Student: The target is an NTF2 domain-containing protein from Sordariales.

Target sequence: MISSGSSHVVSAKSFVEWYYRQINENKPVASGYVNNNATYTKAGHPPADITINGRVVATPEEWDTMLKEQRAQHNTSSSSTLPIGRKPVRYDVDCFDVHVINADYRFAAPQRMIEQHAPTDGVRMMMALTVSGSVYFGASPRSTDDYVIKQHFNDVFILVPNWDVLEKPGARSGRKYLIASHKYRAY

Starting minibinder: GIKAEYLEGNPGLTAAVYDYLYDASDNLKNLSKKEKRKLLKEIIKKAAKDVKTNPEYNYAPIEKGKEKKHSKRLYKYILKKVFGED

Predicted structure:
């Protein structure tokens, strides 16, 4: 285990693994956005700022719908159905980079969280995260070179603490950090 | 599996470079290898300047003395992974 100076890297890696696993397993990601967290919405946090290939998207549920439509388009486009085992869409993450932009994040924070965790503890972090990789359409499970279409993607997230989960570390397995801003580009 | 590798860099620089590449993406198909490398250098140079002042990208300032290191690392990554160069 690396010392406390690497806490943001561990947290970011965990977030990346969850986010793209959800997408690749055809599961929604909307629960990971501040829009769907009562602590943040009751405190008046604005909806997550979401931009997909330059298009402003109003809600994370709309992004989930766009992902579902992307799967449907590539399941039936130039052929009737994909063979068993092929996926209409598969995200393949290559790398991520993360930077703590505020180690003393306080918005909507319970007083106990502020008292129990100094800024250097690596708990109350606002982070900028970028993720790079490829998205494959119609890909074979047997070969990374056997696909219909490949695009290169980059995601940028601003992550903020999920106070409900962080306050109860041993009793809960929810997301420790939530998305406050999201930009996606693929080409 | 865990495939996501930590690539130490700067998220604002990376975001700006990908935005500028996306804006140029229709033209990339028509460029030679030499032309792609030149364009990428110009894009990274512009992005490194914009990270300093543009609110859209300056949320993670580049640590003093690290601009060249982060730019070079990102250049090599994009050549290999996006442009397909060995």
């Amino acid at each position: 285990m690396i010392s406390s100076g690497s806490s943001h890297v561990v947290s970011a890696k965990s977030f990346v693994e969850w986010y793209y696993r959800q997408i690749n397993e055809n599961k929604p990601v909307a629960s990971g956005y501040v829009n769907n967290n009562a602590t943040y919405t009751k405190a008046g946090h604005p909806p997550a700022d979401i931009t997909i290939n330059g298009r402003v998207v109003a809600t994370p549920e709309e992004w989930d719908t766009m992902l579902k439509e992307q799967r449907a388009q590539h399941n039936t486009s130039s052929s009737s159905t994909l063979p068993i085992g092929r996926k209409p869409v598969r995200y393949d993450v290559d790398c991520f980079d993360v930077h703590v932009i505020n180690a003393d994040y306080r918005f909507a924070a319970p007083q106990r969280m502020i008292e129990q965790h100094a800024p250097t503890d690596g708990v109350r972090m606002m982070m900028a995260l970028t993720v790079s990789g490829s998205v494959y359409f119609g890909a074979s499970p047997r070969s990374t070179d056997d696909y219909v279409i490949k695009q290169h993607f980059n995601d940028v997230f601003i992550l903020v603490p999920n106070w409900d989960v962080l306050e109860k570390p041993g009793a809960r397995s929810g997301r420790k950090y939530l998305i406050a801003s999201h930009k996606y580009r693929a080409y | 599996g865990i495939k996501a590798e930590y690539l130490e860099g700067n998220p604002g620089l990376t975001a700006a470079v990908y935005d500028y590449l996306y804006d140029a993406s229709d033209n990339l198909k028509n460029l030679s290898k030499k032309e792609k490398r030149k364009l990428l250098k110009e894009i990274i140079k512009k992005a490194a300047k914009d990270v300093k002042t543009n609110p859209e990208y300056n949320y993670a300032p580049i640590e003093k003395g690290k601009e060249k290191k982060h730019s070079k690392r990102l250049y090599k990554y994009i050549l290999k992974k996006v442009f397909g160069e060995d």

Tutor: Every structure and outcome here is a computed prediction, with nothing measured in a lab.

Student: The first design makes Glu5→Tyr and Tyr6→Ile in a binder loop. Glu5 pairs its backbone with target Asp94 and Phe96, while Tyr6 rests against target Val9, Phe96 and Asp97. What happens?

Tutor: Predicted binding is about the same, so the starting sequence remains the working design. Tyr5 keeps the backbone hydrogen bonds and adds packing against target Asp94 and Cys95, while Ile6 still reaches Val9 and Phe96. Preserving the pairing and the hydrophobic contact probably explains the tolerance.

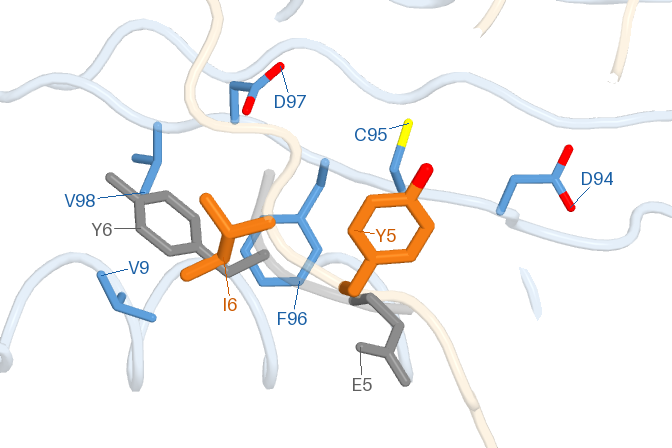
Glu5→Tyr and Tyr6→Ile, with old side chains gray, new ones orange, and target residues including Val9, Asp94 and Phe96 blue. The close-ups each come from a single predicted structure, whose polar contacts are dashed; the description keeps to bonds found in a majority of the models.

Student: What about Ile2→Tyr with Asp19→Tyr? Loop residue Ile2 touches target Glu17, and Asp19 in helix 1 forms salt bridges with target Lys183 and Arg185.

Tutor: This design is predicted to bind more weakly and is dropped. Tyr2 reaches target Arg21 as well as Glu17. Tyr19 lies against Lys183 and Arg185 but cannot complement their positive charge, which may be the main cost.

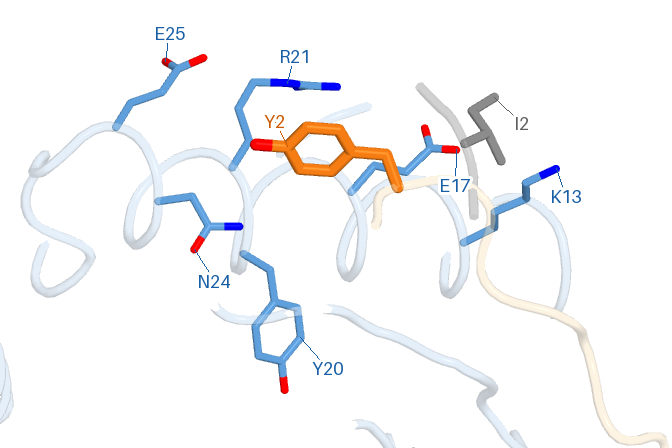
Ile2→Tyr near target Glu17, Tyr20 and Arg21.

Student: And the loop mutations Leu7→Gln and Tyr59→Phe? Leu7 contacts target Cys95 and pairs with the Phe96 backbone, while Tyr59 sits on target Ala128 and Ile158.

Tutor: The modelled interaction gets much stronger, making this the working design. Both new residues keep the old contacts. Elsewhere, binder Ala15 meets target Val156 and binder Tyr18 hydrogen-bonds to target His152, though some other contacts lapse. Phenylalanine, lacking a hydroxyl, may suit its nonpolar patch better, but neither mutation can be credited alone.

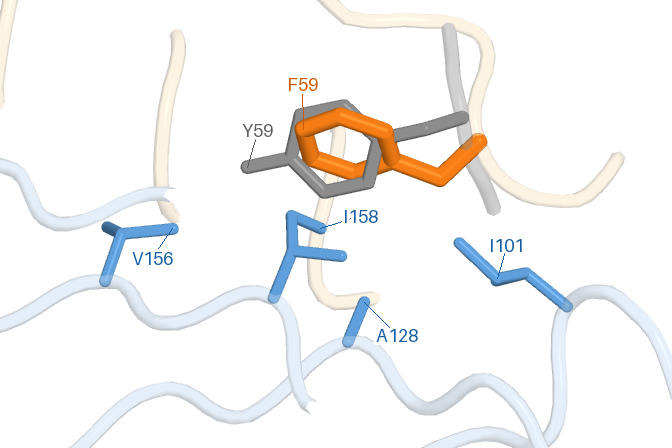
Tyr59→Phe beside target Ile101, Ala128, Val156 and Ile158.

Student: Next come Gly12→Ser in helix 1 and Lys36→Arg in helix 2. Neither original residue has a lasting contact with the target.

Tutor: Together they are predicted to improve binding, and both are kept. The new residues make no lasting contact either, so direct interactions don't explain the gain. Serine might steady the helix relative to flexible glycine.

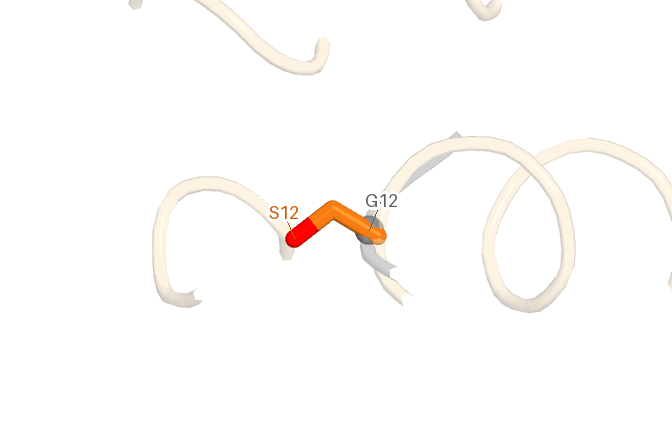
Gly12→Ser, with no target residue close enough to show.

Student: How do Tyr6→Lys and Gly9→Ala fare? Tyr6 now lies against target Val9, Phe96 and Val98, and Gly9, in the same loop, grazes target Asp97.

Tutor: The pair is computed to be unfavorable and is set aside. Lys6 retains Val9 and Phe96 and forms a salt bridge with Asp97, to which the Ala9 backbone also bonds. However, binder positions 6 and 11 both lose target Val98. The added polar contacts may not repay the disturbed packing.

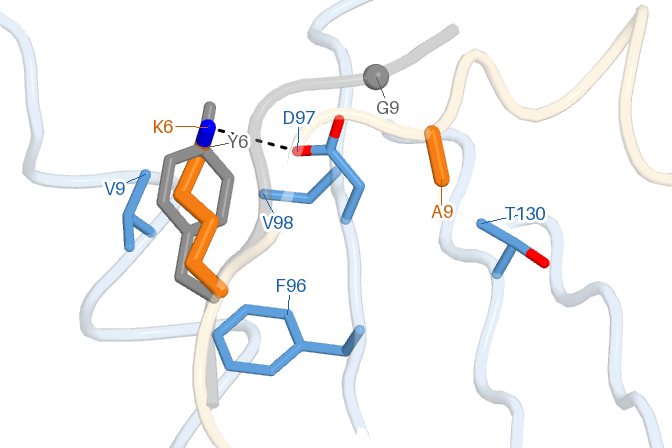
Tyr6→Lys and Gly9→Ala near target Val9, Phe96, Asp97 and Val98.

Student: What of Glu5→Ala with Ala15→Leu? Glu5 pairs with the backbone of target Asp94 and Phe96, and Ala15 in helix 1 touches target Val156.

Tutor: They are predicted to impair binding, so the working design stands. Ala5 keeps the pairing, and Leu15 reaches target Lys183 as well as Val156. Meanwhile, binder Ala4 and Tyr6 lose target Val16 and Val98, respectively. The bulkier leucine may alter how the binder sits, though its effect isn't isolated.

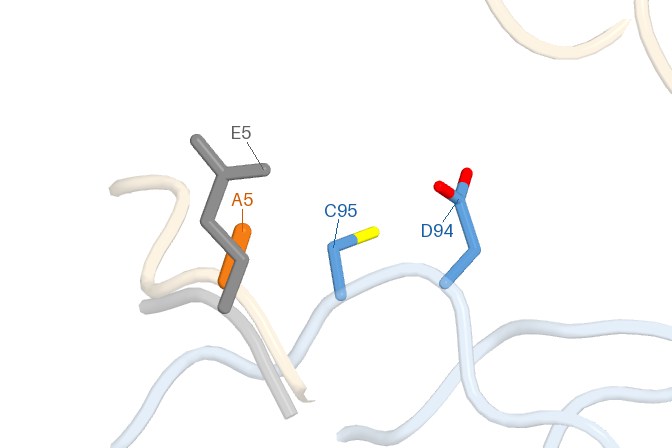
Glu5→Ala beside target Asp94 and Cys95.

Student: Then Tyr18→Gln and Lys72→Asn? Tyr18 in helix 1 leans on target Asn154 and Tyr187, while Lys72 in helix 3 has no consistent target partner.

Tutor: This one is predicted to bind more tightly and becomes the working design. Gln18 keeps Asn154 and hydrogen-bonds to Tyr187, while Asn72 stays unengaged. Binder Lys81 gains a salt bridge with target Asp94, and binder Val82 meets Tyr187. A slimmer polar residue at 18 may help helix 3 settle, although Asn72 could contribute.

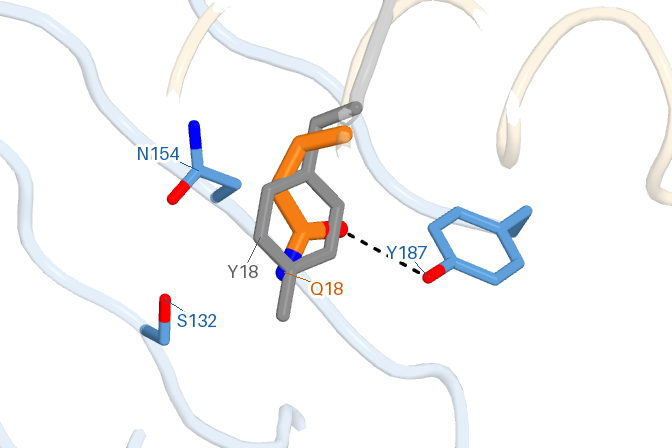
Tyr18→Gln among target Ser132, Asn154 and Tyr187.

Student: Suppose Glu5→Tyr comes with Val82→Ile. Glu5 now pairs with target Phe96, and Val82 in helix 3 contacts target His152 and Tyr187.

Tutor: The modelled interaction is essentially unchanged, and neither is adopted. Both positions keep their contacts. Backbone pairing probably depends little on this side-chain swap, and isoleucine closely resembles valine.

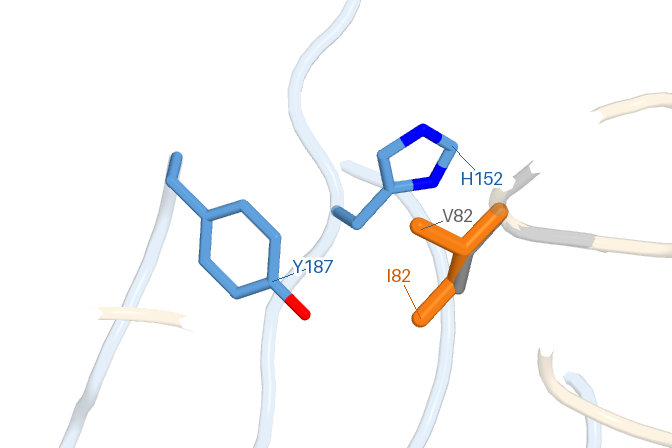
Val82→Ile next to target His152 and Tyr187.

Student: What about the loop mutations Ala4→Glu and Asn10→Met? Ala4 nestles against target Val16 and Phe96, while Asn10 brushes target Asp97 and His99.

Tutor: Binding is predicted to be far weaker, and the design is discarded. No reliable bound arrangement emerges, so there are no new contacts to interpret. Placing a charge in alanine's hydrophobic spot is one possible cause.

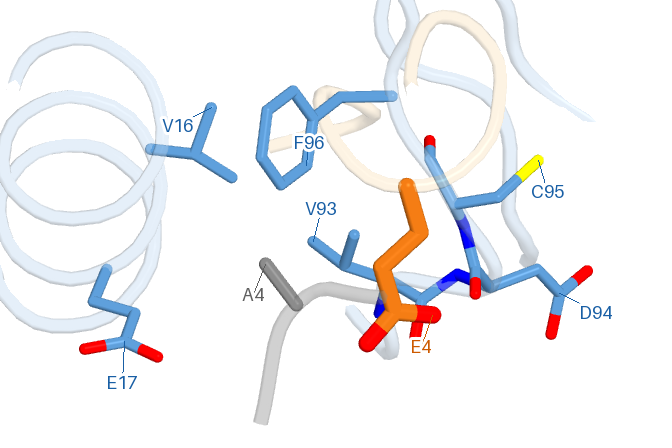
Ala4→Glu overlaid on the working design's pose, near target Val16, Val93 and Phe96.

Student: And Ala4→Glu with Gln7→Leu? Ala4 has those same partners, and Gln7 touches target Cys95 while pairing with Phe96.

Tutor: That is computed to be strongly unfavorable, so neither stays. The binder shifts: Glu4 takes over backbone pairing with Phe96 and leaves Val16, while the Leu7 backbone bonds to target Lys13. Leu7 pairs with Phe96 in the starting design, so glutamate seems the likelier cause of the slip.

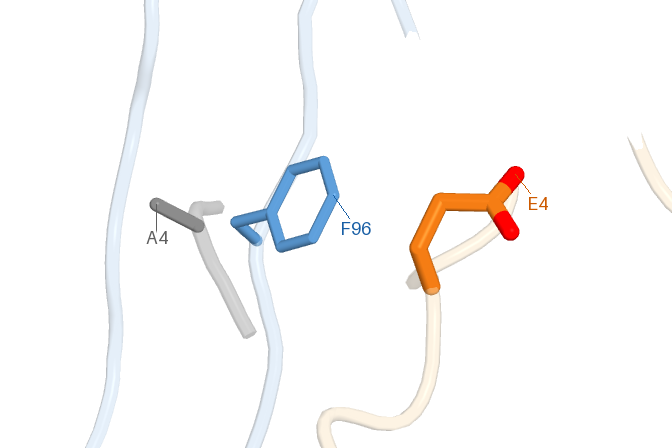
Ala4→Glu by target Phe96, with the old binder overlaid on the new pose.

Student: What if Ala4→Glu, at that Val16 and Phe96 site, accompanies Glu63→Arg? Loop residue Glu63 touches and hydrogen-bonds to target His99.

Tutor: The modelled interaction gets much weaker, leaving the working design in place. The binder docks differently, with Glu4 again pairing with Phe96 and Arg63 finding no steady partner. The recurring pattern suggests glutamate fits position 4 poorly, though losing the His99 bond may also matter.

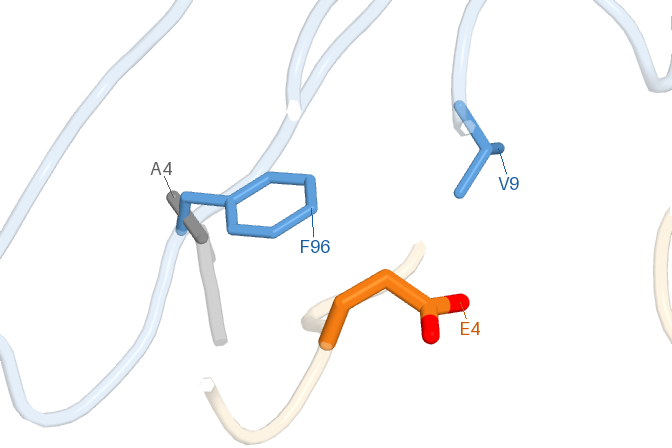
Ala4→Glu near target Val9 and Phe96, with the old binder overlaid on the new pose.

Student: How about Ala4→Leu and Gln18→His? These replace the methyl group against target Val16 and Phe96 and the amide beside target Asn154 and Tyr187.

Tutor: They are predicted to impair binding severely and aren't kept. In a different docking arrangement, Leu4 only skims target Asn36 and His18 meets target Pro28. Leucine is hydrophobic, so size may matter at position 4, but the histidine clouds that inference.

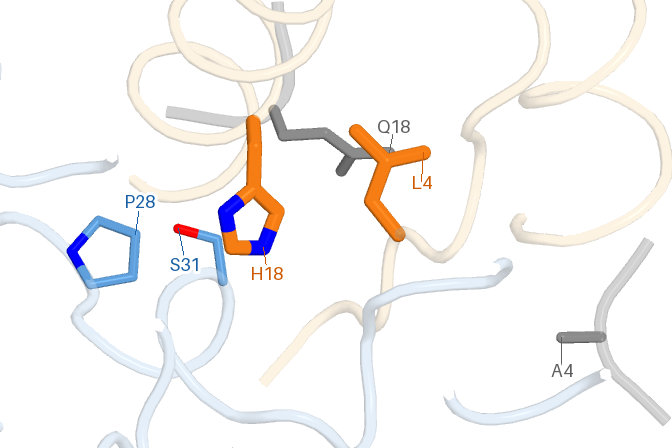
Ala4→Leu and Gln18→His with target Pro28 and Ser31, the old binder overlaid on the new pose.

Student: Next are Gln7→Glu and Lys81→Asn. Gln7 lies along target Cys95 and Phe96. Lys81 in helix 3 forms a salt bridge with target Asp94 and bonds through its backbone to target His152.

Tutor: The design is predicted to bind far more weakly and is dropped. Its placement is too uncertain for contacts to explain why. Adding a negative charge and removing a positive one could both be costly near target Asp94 and Asp97.

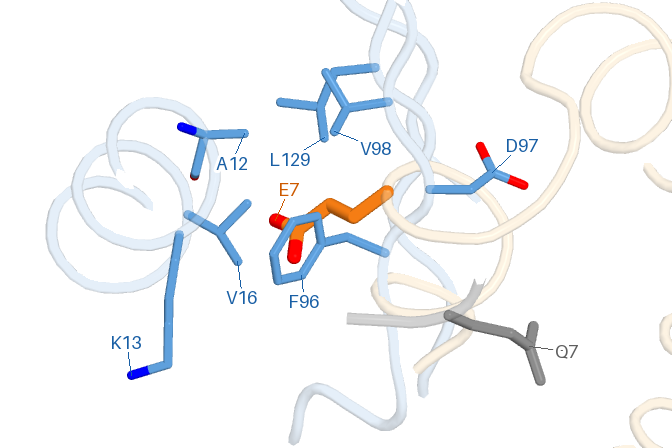
Gln7→Glu overlaid on the working design's pose, with target Lys13, Phe96 and Asp97.

Student: What follows from Gly9→Lys and Gln18→Tyr? The Gly9 backbone now bonds to target His99, and Gln18 touches target Asn154 and bonds to Tyr187.

Tutor: The combination is computed to be highly unfavorable, so the working design holds. Lys9 trades the His99 bond for a salt bridge with target Asp97. Tyr18 keeps Asn154 but loses Tyr187, and binder Ala4 leaves target Val16. The loop may need glycine's flexibility, and losing glutamine's hydrogen bond may add to the cost.

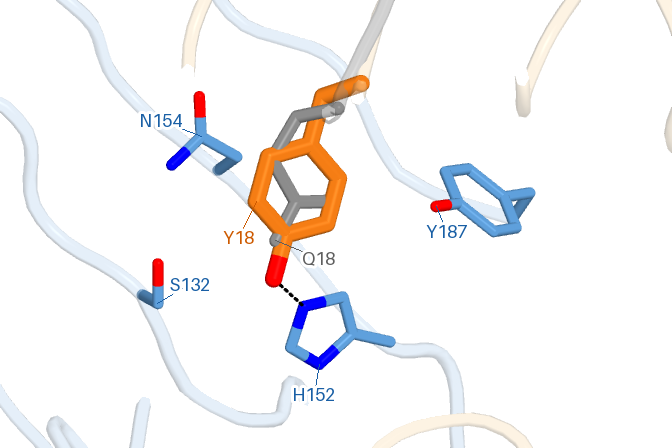
Gln18→Tyr among target Ser132, His152, Asn154 and Tyr187.

Student: And Tyr6→Phe with Glu56→Asp? Tyr6 covers target Val9, Phe96 and Val98, while loop residue Glu56 forms a salt bridge with target Lys183.

Tutor: Much weaker binding is predicted, and neither mutation is kept. The binder has no dependable pose, so the cause is unclear. Isoleucine at 6 is tolerated in the first design without a hydroxyl, which hints that the trouble is aspartate's shorter reach toward Lys183.

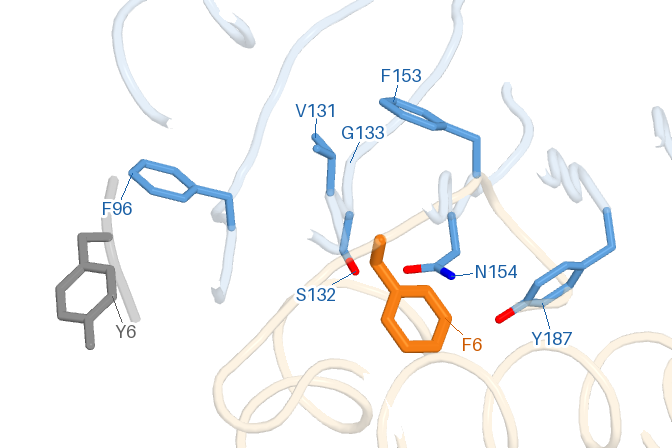
Tyr6→Phe overlaid on the working design's pose, with target Phe96, Ser132 and Asn154.

Student: What about Thr14→Lys and Tyr77→Arg? Thr14 in helix 1 bonds to target Asp97 and touches Thr130. Tyr77 in helix 3 bonds to target Asp94 and lies across it, Cys95 and Ser132.

Tutor: The modelled interaction gets far weaker, so these are rejected. The binder shifts, Lys14 keeps only Thr130, and Arg77 scarcely reaches Cys95. Positive charge near the target's aspartates apparently cannot replace well-placed hydroxyls and aromatic packing, though the two effects can't be separated.

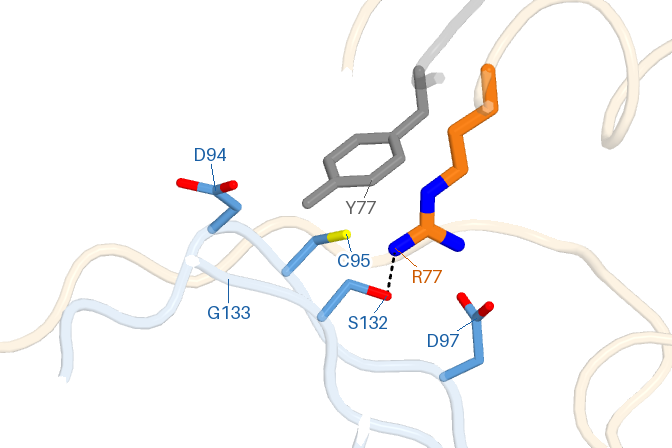
Tyr77→Arg near target Asp94, Cys95, Asp97 and Ser132.

Student: Which design comes out best overall?

Tutor: The one carrying Leu7→Gln, Gly12→Ser, Tyr18→Gln, Lys36→Arg, Tyr59→Phe and Lys72→Asn. It has a confidently modelled interface and is predicted to bind much more tightly than the start.

Final sequence: GIKAEYQEGNPSLTAAVQDYLYDASDNLKNLSKKERRKLLKEIIKKAAKDVKTNPEYNFAPIEKGKEKKHSNRLYKYILKKVFGED

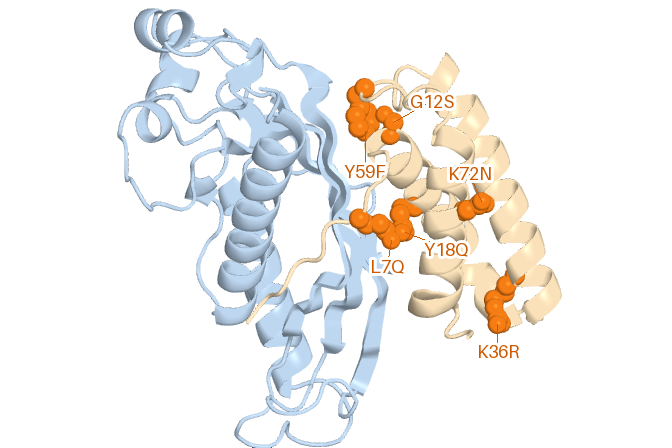
The final complex, with the target pale blue, the binder pale orange, and side chains that differ from the start as orange spheres.

Student: So what does this target want from a binder?

Tutor: The predictions favor a loop whose backbone pairs with target Phe96 through binder positions 5 and 7. Around that pairing they favor small alanine at 4, a hydrophobic or aromatic side chain at 6, neutral glutamine at 7 and glycine at 9. Position 5 accepts glutamate or tyrosine.

They also favor binder Phe59 against target Ala128, binder Gln18, Tyr22 and Val82 around target Tyr187, and hydroxyls from binder Thr14 and Tyr77 for target Asp97 and Asp94. Binder Asp19 and Glu56 complement the target's Lys183 and Arg185 patch, as binder Lys81 does Asp94.

Because the mutations come in pairs, single-position preferences remain inferences. Still, the predictions argue against bulk or charge at 4, an acid at 7, removing or shortening the salt-bridging side chains, and giving up fitted contacts just to put positive charge near an aspartate.